The binder covered a patch of strands and flanking loops on a phage baseplate plug family protein from Haemophilus, where exposed backbone and hydrophobic side chains lay among charged residues. All structures and binding outcomes described here were computed, and none was measured.

Target sequence: MQLYKIPLTTDTHQELSISFNGRNIRLVARFNSVGQFWALSIFDLTENKTVIEGMAMVCGVPLAERSPQPYFFWVEDNSGNALDPMFETDFNGRCSLFIGAK

Starting design: MKKILEINDGDYKIIAYVYKKDGIVTVRTFVNDKEIQEISFSDDWEDYPEVGRVYRLKNGDRVYIFAKKEDIQ

This is the structural model for those sequences.
């Protein structure tokens, strides 16, 4: 299984576009200070489709695996403890976001 | 709009609602009457994702929220 890193920062609202396996995908990552979690929104621009908005970014499970899209996302805790990103600073090296093919 | 979770355990009141509009399923989750999460997704998923998560800071407790397709009528 090959995973490709998506370069998130600690900006509490960030948006980026990627090309993956022939698809253009827009991602929005937002820190939700009320709930203390990072939220990921996924827009498939090739299909002009909102896949999901506001999905909690959590470690230990393939994100969007059961969606109809041919890709999934993965959050890695680089400390090895599978700790979810719960703080504004958690994408400064402790957590990383990846995309992979199903 | 359907209530898919209601917990009141003295420290937390957690309520989640689900509805569908224009092919989009939305779940809104409230803790102590404050909306903490709104998640929305297309209704064509093979299975619905986890639709909410509440991190309780005290004792590290967590609540995971799921919806089923039959919750959308």

The binder's fourth strand ran alongside the target's Val51 to Met55, making backbone hydrogen bonds and resting Ile39 and Phe41 on target Ile52. The following binder loop faced the target's Lys49 and Ala64 to Pro68, while the fifth strand reached target Val58, Asp84 and Met86. Each mutant carried replacements in the binder and was compared with the incumbent, the best design up to that point.

Versus the starting design, Glu46Ala was predicted to bind far worse. Binder Glu46, in the loop, had packed against target Arg66 and formed a salt bridge with it. Alanine kept only the backbone hydrogen bond, suggesting that the acidic side chain mattered. Farther away, the binder's Ser42 and Arg53 lost their bonds to target Val51 and Asp84, respectively.

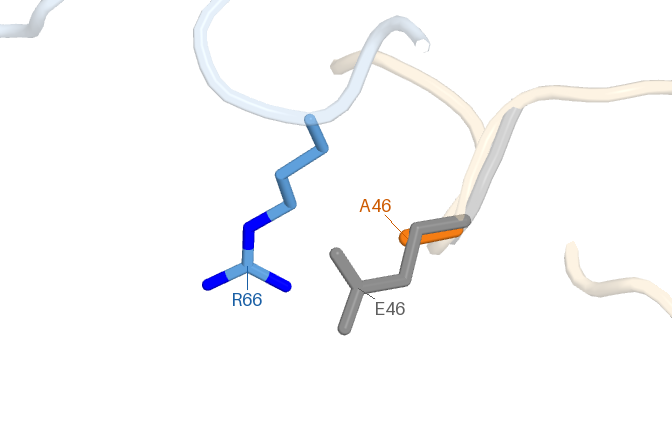
Glu46Ala beside target Arg66, with the old side chain in gray, the new one in orange and the target in blue. Here and below, any dashes link polar atoms that lie close in one sampled model; the discussion ignores those that don't recur across predictions.

In the mutant combining Asp47Glu and Arg62Ser, the predicted interaction with the target was strengthened. Either acid at loop position 47 packed on target Arg66 and paired with its charge, though the longer glutamate may have reached it more comfortably. On the sixth strand, binder Arg62 had only grazed target Asp84, and serine made no lasting contact. The contacts did not show which replacement helped. Both were carried forward in the new incumbent.

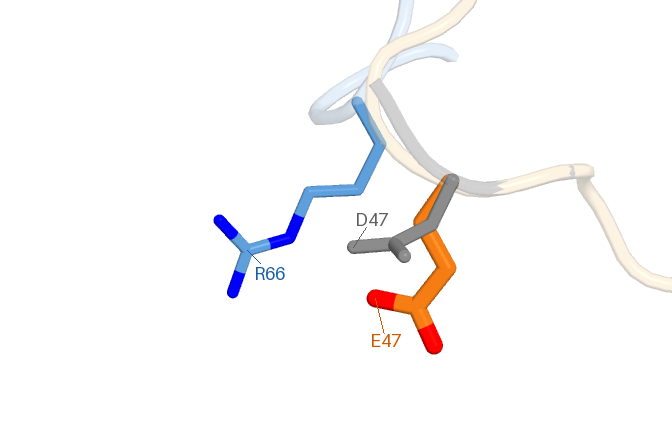
Asp47Glu beside target Arg66.

Tyr55Asn likely disfavored complex formation. From the binder's fifth strand, tyrosine had hydrogen-bonded to target Asp84 and leaned on Met86. Asparagine still touched Met86 but bonded to the backbone of target Gln36 instead. That seemed a poor exchange for a side chain able to reach the carboxylate.

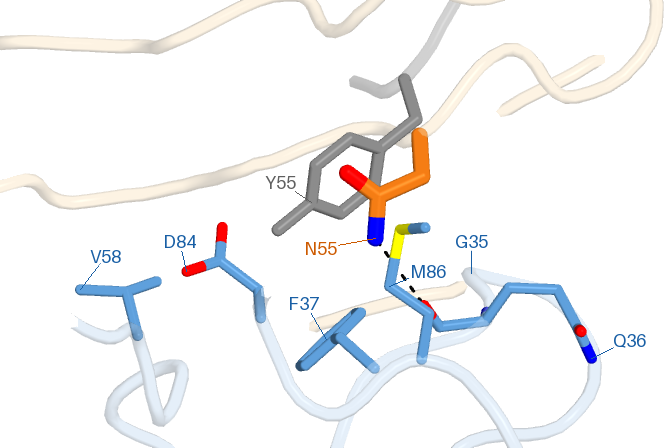
Tyr55Asn with target Gln36, Asp84, Met86 and their neighbors.

The paired Glu38Asp and Trp45Ser replacements badly hurt predicted binding, leaving no reliable model of the complex. Binder Glu38, on the fourth strand, had merely brushed target Glu53 and Gly54. Trp45, in the loop, had hydrogen-bonded to the backbone of target Val51 and nestled among Val51, Ile52, Ala64, Arg66, Ser67 and Pro68. Serine could hardly fill that space, making it the likelier cause, although the pair was not separated.

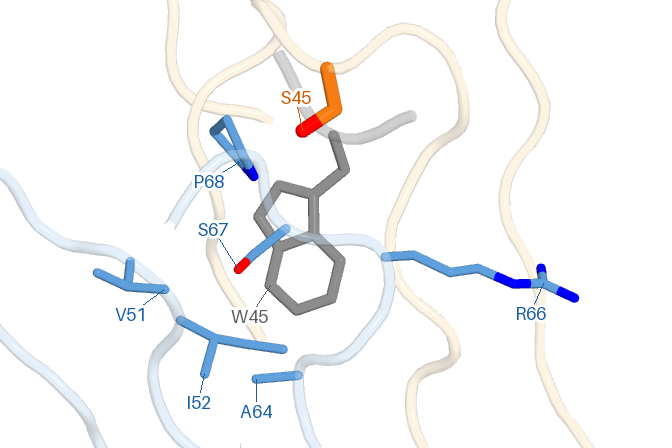
Trp45Ser with target Val51, Ile52, Ala64 and Arg66 to Pro68.

Against the incumbent, Glu38Ala with Tyr55Phe was predicted to make a poorer binder. Position 38 remained at the fringe of the interface. Phenylalanine preserved the packing on target Met86 but lacked the hydroxyl that had bonded to Asp84. Asparagine had lost the same bond, so the hydroxyl appeared useful, though a cost from Glu38Ala could not be excluded.

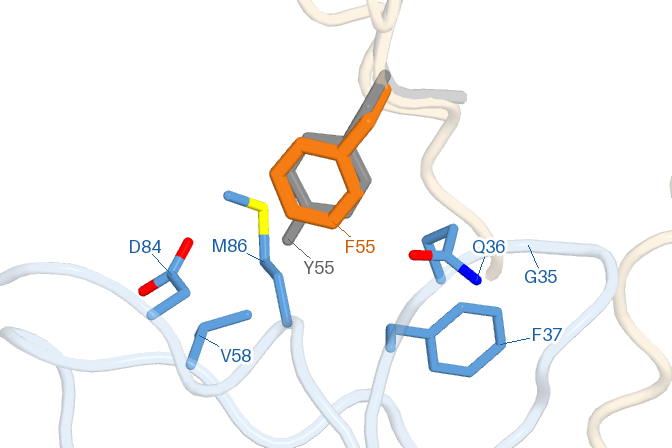
Tyr55Phe with target Asp84, Met86 and their neighbors.

Versus the incumbent, Trp45Ser with Pro49Tyr was expected to bind much worse, and its placement on the target was uncertain. Besides removing the tryptophan, this mutant replaced a loop proline that had rested on target Ile52. Tyrosine might have crowded that spot or loosened the loop, but its effect could not be told apart from the serine's.

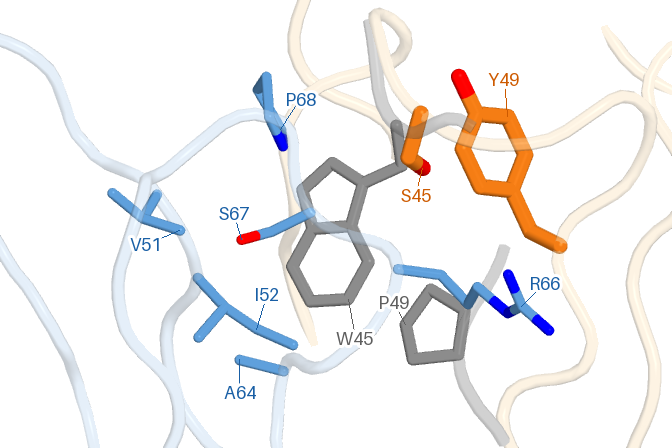
Trp45Ser and Pro49Tyr, laid onto the earlier design's pose, with target Val51, Ile52, Ala64 and Arg66 to Pro68.

With Ile36Phe and Arg53Ile, the modelled interaction was greatly weakened. On the fourth strand, the bulkier phenylalanine spread across target Val34, Gly35 and Phe37, but the backbone hydrogen bond to target Asn32 was lost. On the fifth, isoleucine gave up arginine's salt bridge to target Asp84 and its packing on Ala56 and Val58. Binder Lys34 and Tyr55 also lost their contacts. Either replacement could have unsettled this end of the interface.

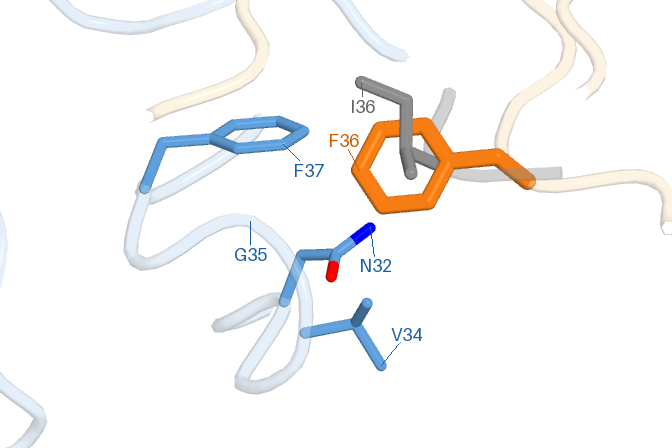
Ile36Phe with target Asn32, Val34, Gly35 and Phe37.

Asp44Arg together with Leu57Asn likely disfavored complex formation by a wide margin. Binder Asp44, in the loop, had formed a salt bridge with target Lys49 and packed on Pro68. Arginine put a positive charge near that lysine, plausibly turning attraction into repulsion. Leu57, in another loop, lost only a glancing contact with target Met86, but may have contributed. Binder Ser42 also lost its backbone bond to target Val51.

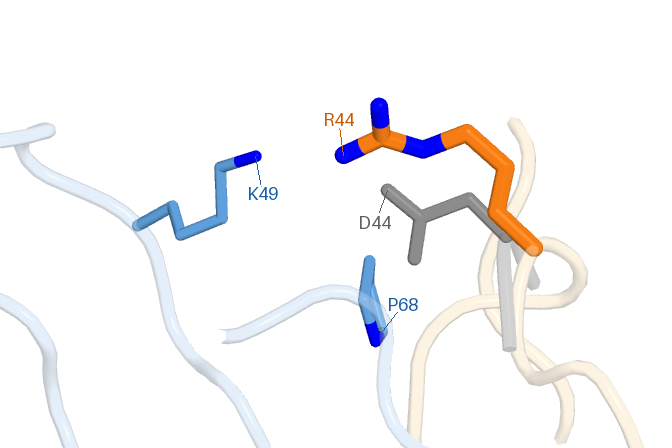
Asp44Arg with target Lys49 and Pro68.

Glu38Asp with Glu46Leu severely hurt predicted binding and gave no dependable pose. Like alanine, leucine at position 46 could not pair with the charge of target Arg66, which fitted a need for an acid there. However, Glu38Asp had now appeared in two mutants that could not be placed, and aspartate tends to suit strands poorly, so it remained a suspect.

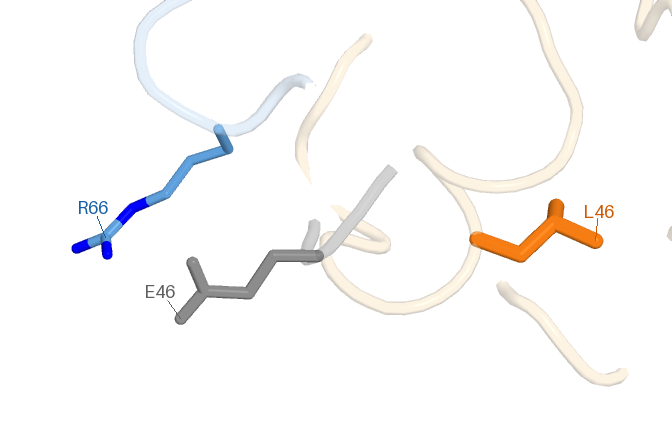
Glu46Leu, laid onto the earlier design's pose, beside target Arg66.

Against the incumbent, Phe41Ala was predicted to leave a much poorer binder. Alanine on the fourth strand still touched target Ile52, but offered far less hydrophobic surface. The binder's Pro49 came off Ile52 and its Ile36 off target Val34, while its Arg53 shifted toward target Gly35 and Phe37. The ring may therefore have supported the surrounding interface as well as making its own contact.

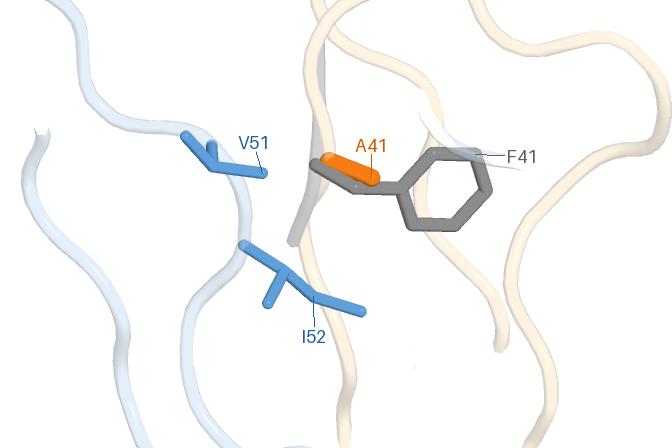
Phe41Ala with target Val51 and Ile52.

Versus the incumbent, Gln37Asn with Phe41His was computed to bind far worse. Both lay on the fourth strand. The shorter asparagine stayed against target Phe37 but lost glutamine's hydrogen bond to the Gly54 backbone. Histidine still met target Ile52, though its polar ring was probably a poorer partner. Binder Tyr55 also left target Asp84 and Met86. New contacts from binder Ser40 to target Glu53 and binder Val54 to target Phe37 did not compensate, and neither replacement could be singled out.

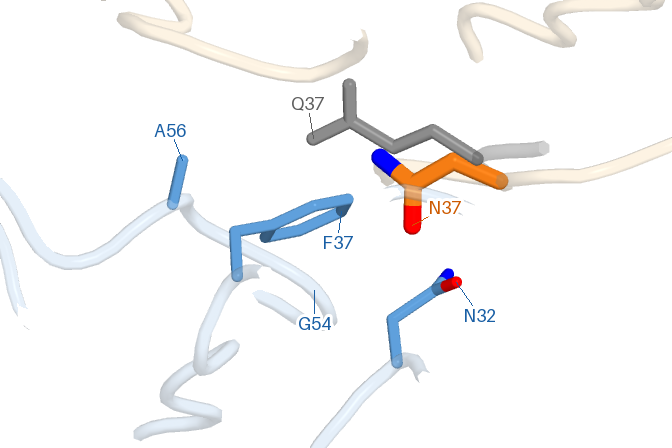
Gln37Asn with target Asn32, Phe37, Gly54 and Ala56.

In the Arg53Lys mutant, the predicted interaction was sharply weakened. Lysine kept the salt bridge to target Asp84 but lost the packing on Ala56 and Val58, and binder Tyr55 disengaged from Asp84 and Met86. Charge alone was thus insufficient. Arginine's broad, flat guanidinium group may have seated this strand in a way that neither lysine nor isoleucine could.

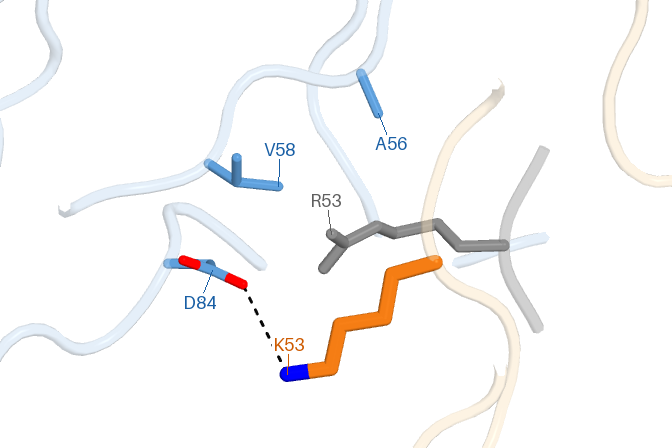
Arg53Lys with target Ala56, Val58 and Asp84.

Glu35Trp with Trp45Leu likely disfavored complex formation strongly, and no trustworthy pose emerged. Binder Glu35, on the fourth strand, had scarcely reached target Val34. Leucine kept position 45 hydrophobic, but had neither the breadth of the indole ring nor its NH for bonding to target Val51. That was a plausible explanation, although the added bulk at position 35 might also have interfered.

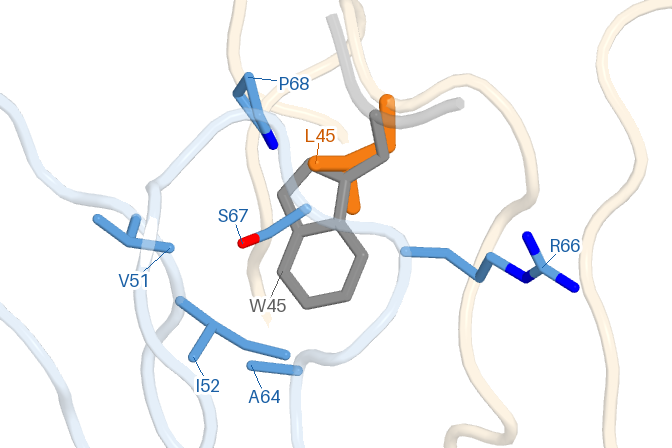
Trp45Leu, laid onto the earlier design's pose, with target Val51, Ile52, Ala64 and Arg66 to Pro68.

The Ser42Gln replacement helped predicted binding. At the end of the fourth strand, serine had made a backbone hydrogen bond with target Val51. Glutamine instead packed along target Lys49 and hydrogen-bonded to the backbone of Thr50, suggesting that a longer polar side chain could use surface beyond serine's reach. Binder Tyr55 also gained packing on target Asp84, while Arg53 slipped off target Ala56. This mutant became the incumbent.

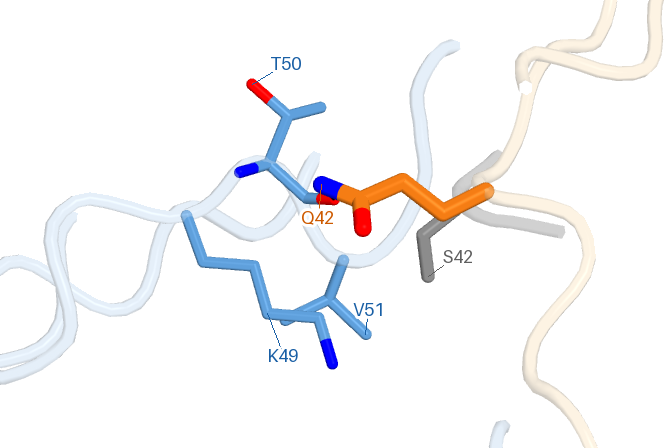
Ser42Gln with target Lys49, Thr50 and Val51.

Against that incumbent, Gln42Pro with Arg53Pro was predicted to give a far poorer binder. Proline at 42 only skimmed target Lys49 to Val51, and proline at 53 abandoned target Val58 and Asp84. Binder Tyr55 lost its hold too, while binder Val51 came to rest on target Val58 and Val61. Lacking a backbone NH, either proline could have distorted its strand, in addition to removing a useful side chain.

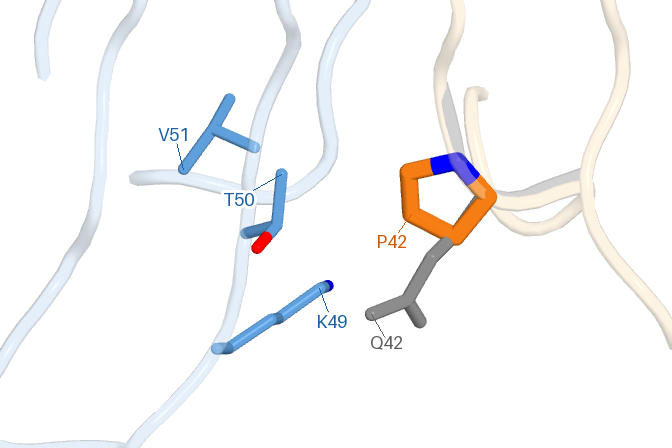
Gln42Pro with target Lys49, Thr50 and Val51.

Versus the incumbent, Glu47Gln with Leu57Val was expected to bind worse. Glutamine still packed on target Arg66 but could not form the salt bridge, and valine lost leucine's faint contact with target Met86. Binder Gln42 and Tyr55 also lost their hydrogen bonds. The missing charge was a reasonable explanation, but was not tested alone.

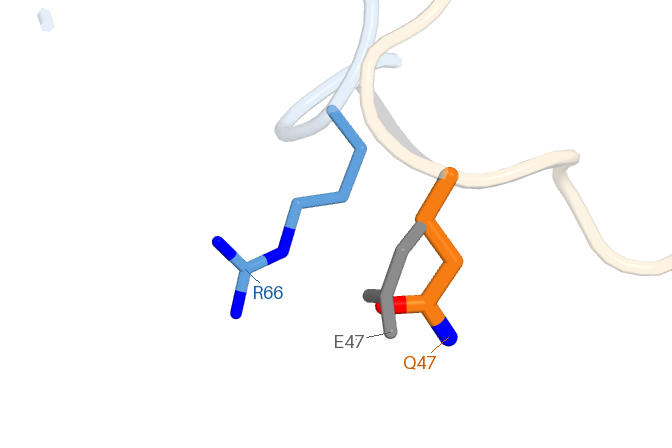
Glu47Gln beside target Arg66.

In the Trp45Gln mutant, the modelled interaction was greatly weakened, with no convincing bound arrangement. Glutamine could donate a hydrogen bond, but could not match the ring's coverage of target Val51, Ile52 and the Ala64 to Pro68 region. This lone replacement showed that losing tryptophan was enough to undo the predicted complex, consistent with the serine and leucine mutants.

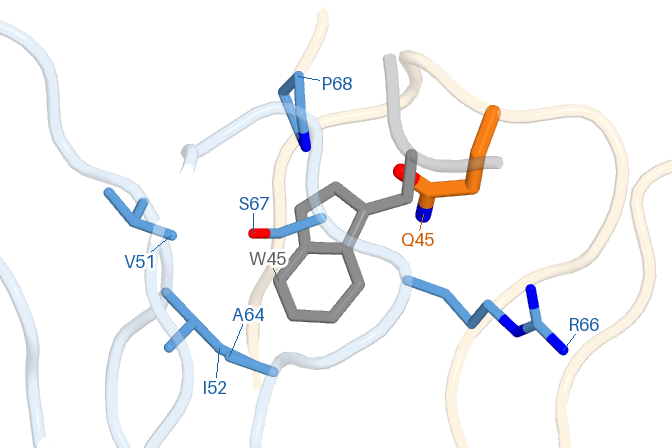
Trp45Gln, laid onto the earlier design's pose, with target Val51, Ile52, Ala64 and Arg66 to Pro68.

The best design overall carried Ser42Gln, Asp47Glu and Arg62Ser. It was predicted to bind far better than the starting design, with a confidently modelled interface.

Final design: MKKILEINDGDYKIIAYVYKKDGIVTVRTFVNDKEIQEISFQDDWEEYPEVGRVYRLKNGDSVYIFAKKEDIQ

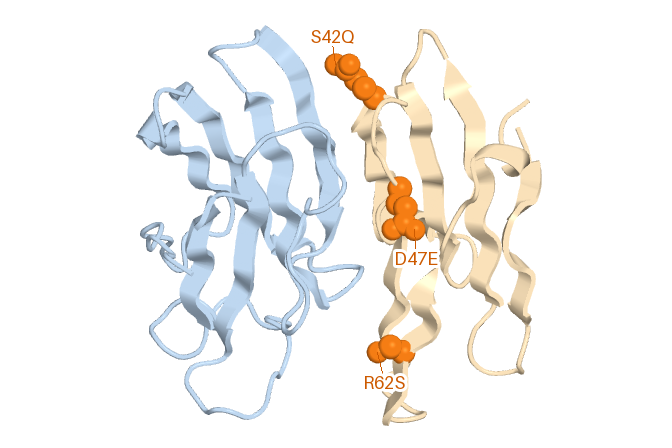
The final complex, with the target in pale blue, the binder in pale orange and the side chains that differ from the start as orange spheres.

The predictions favored a binder strand paired with the target's exposed backbone and anchored by large aromatic side chains: Phe41 on target Ile52, and Trp45 between target Val51 and the loop bearing Arg66. Along that strand, they favored Gln42 reaching target Lys49 and Thr50. Around the tryptophan they favored acids, most clearly Glu46 facing target Arg66 and, less certainly, Glu47 beside it and Asp44 facing target Lys49. At the other end, target Asp84 was best served by binder Arg53 and Tyr55, which combined polar bonds with packing on target Val58 and Met86.

They argued against shrinking either aromatic anchor, removing the acid at 46, or substituting lysine at 53 or asparagine at 55. On the weaker evidence of paired replacements, they also discouraged a positive charge near target Lys49, losing the hydroxyl at 55, enlarging Ile36, shortening Gln37 and placing proline in the contacting strands.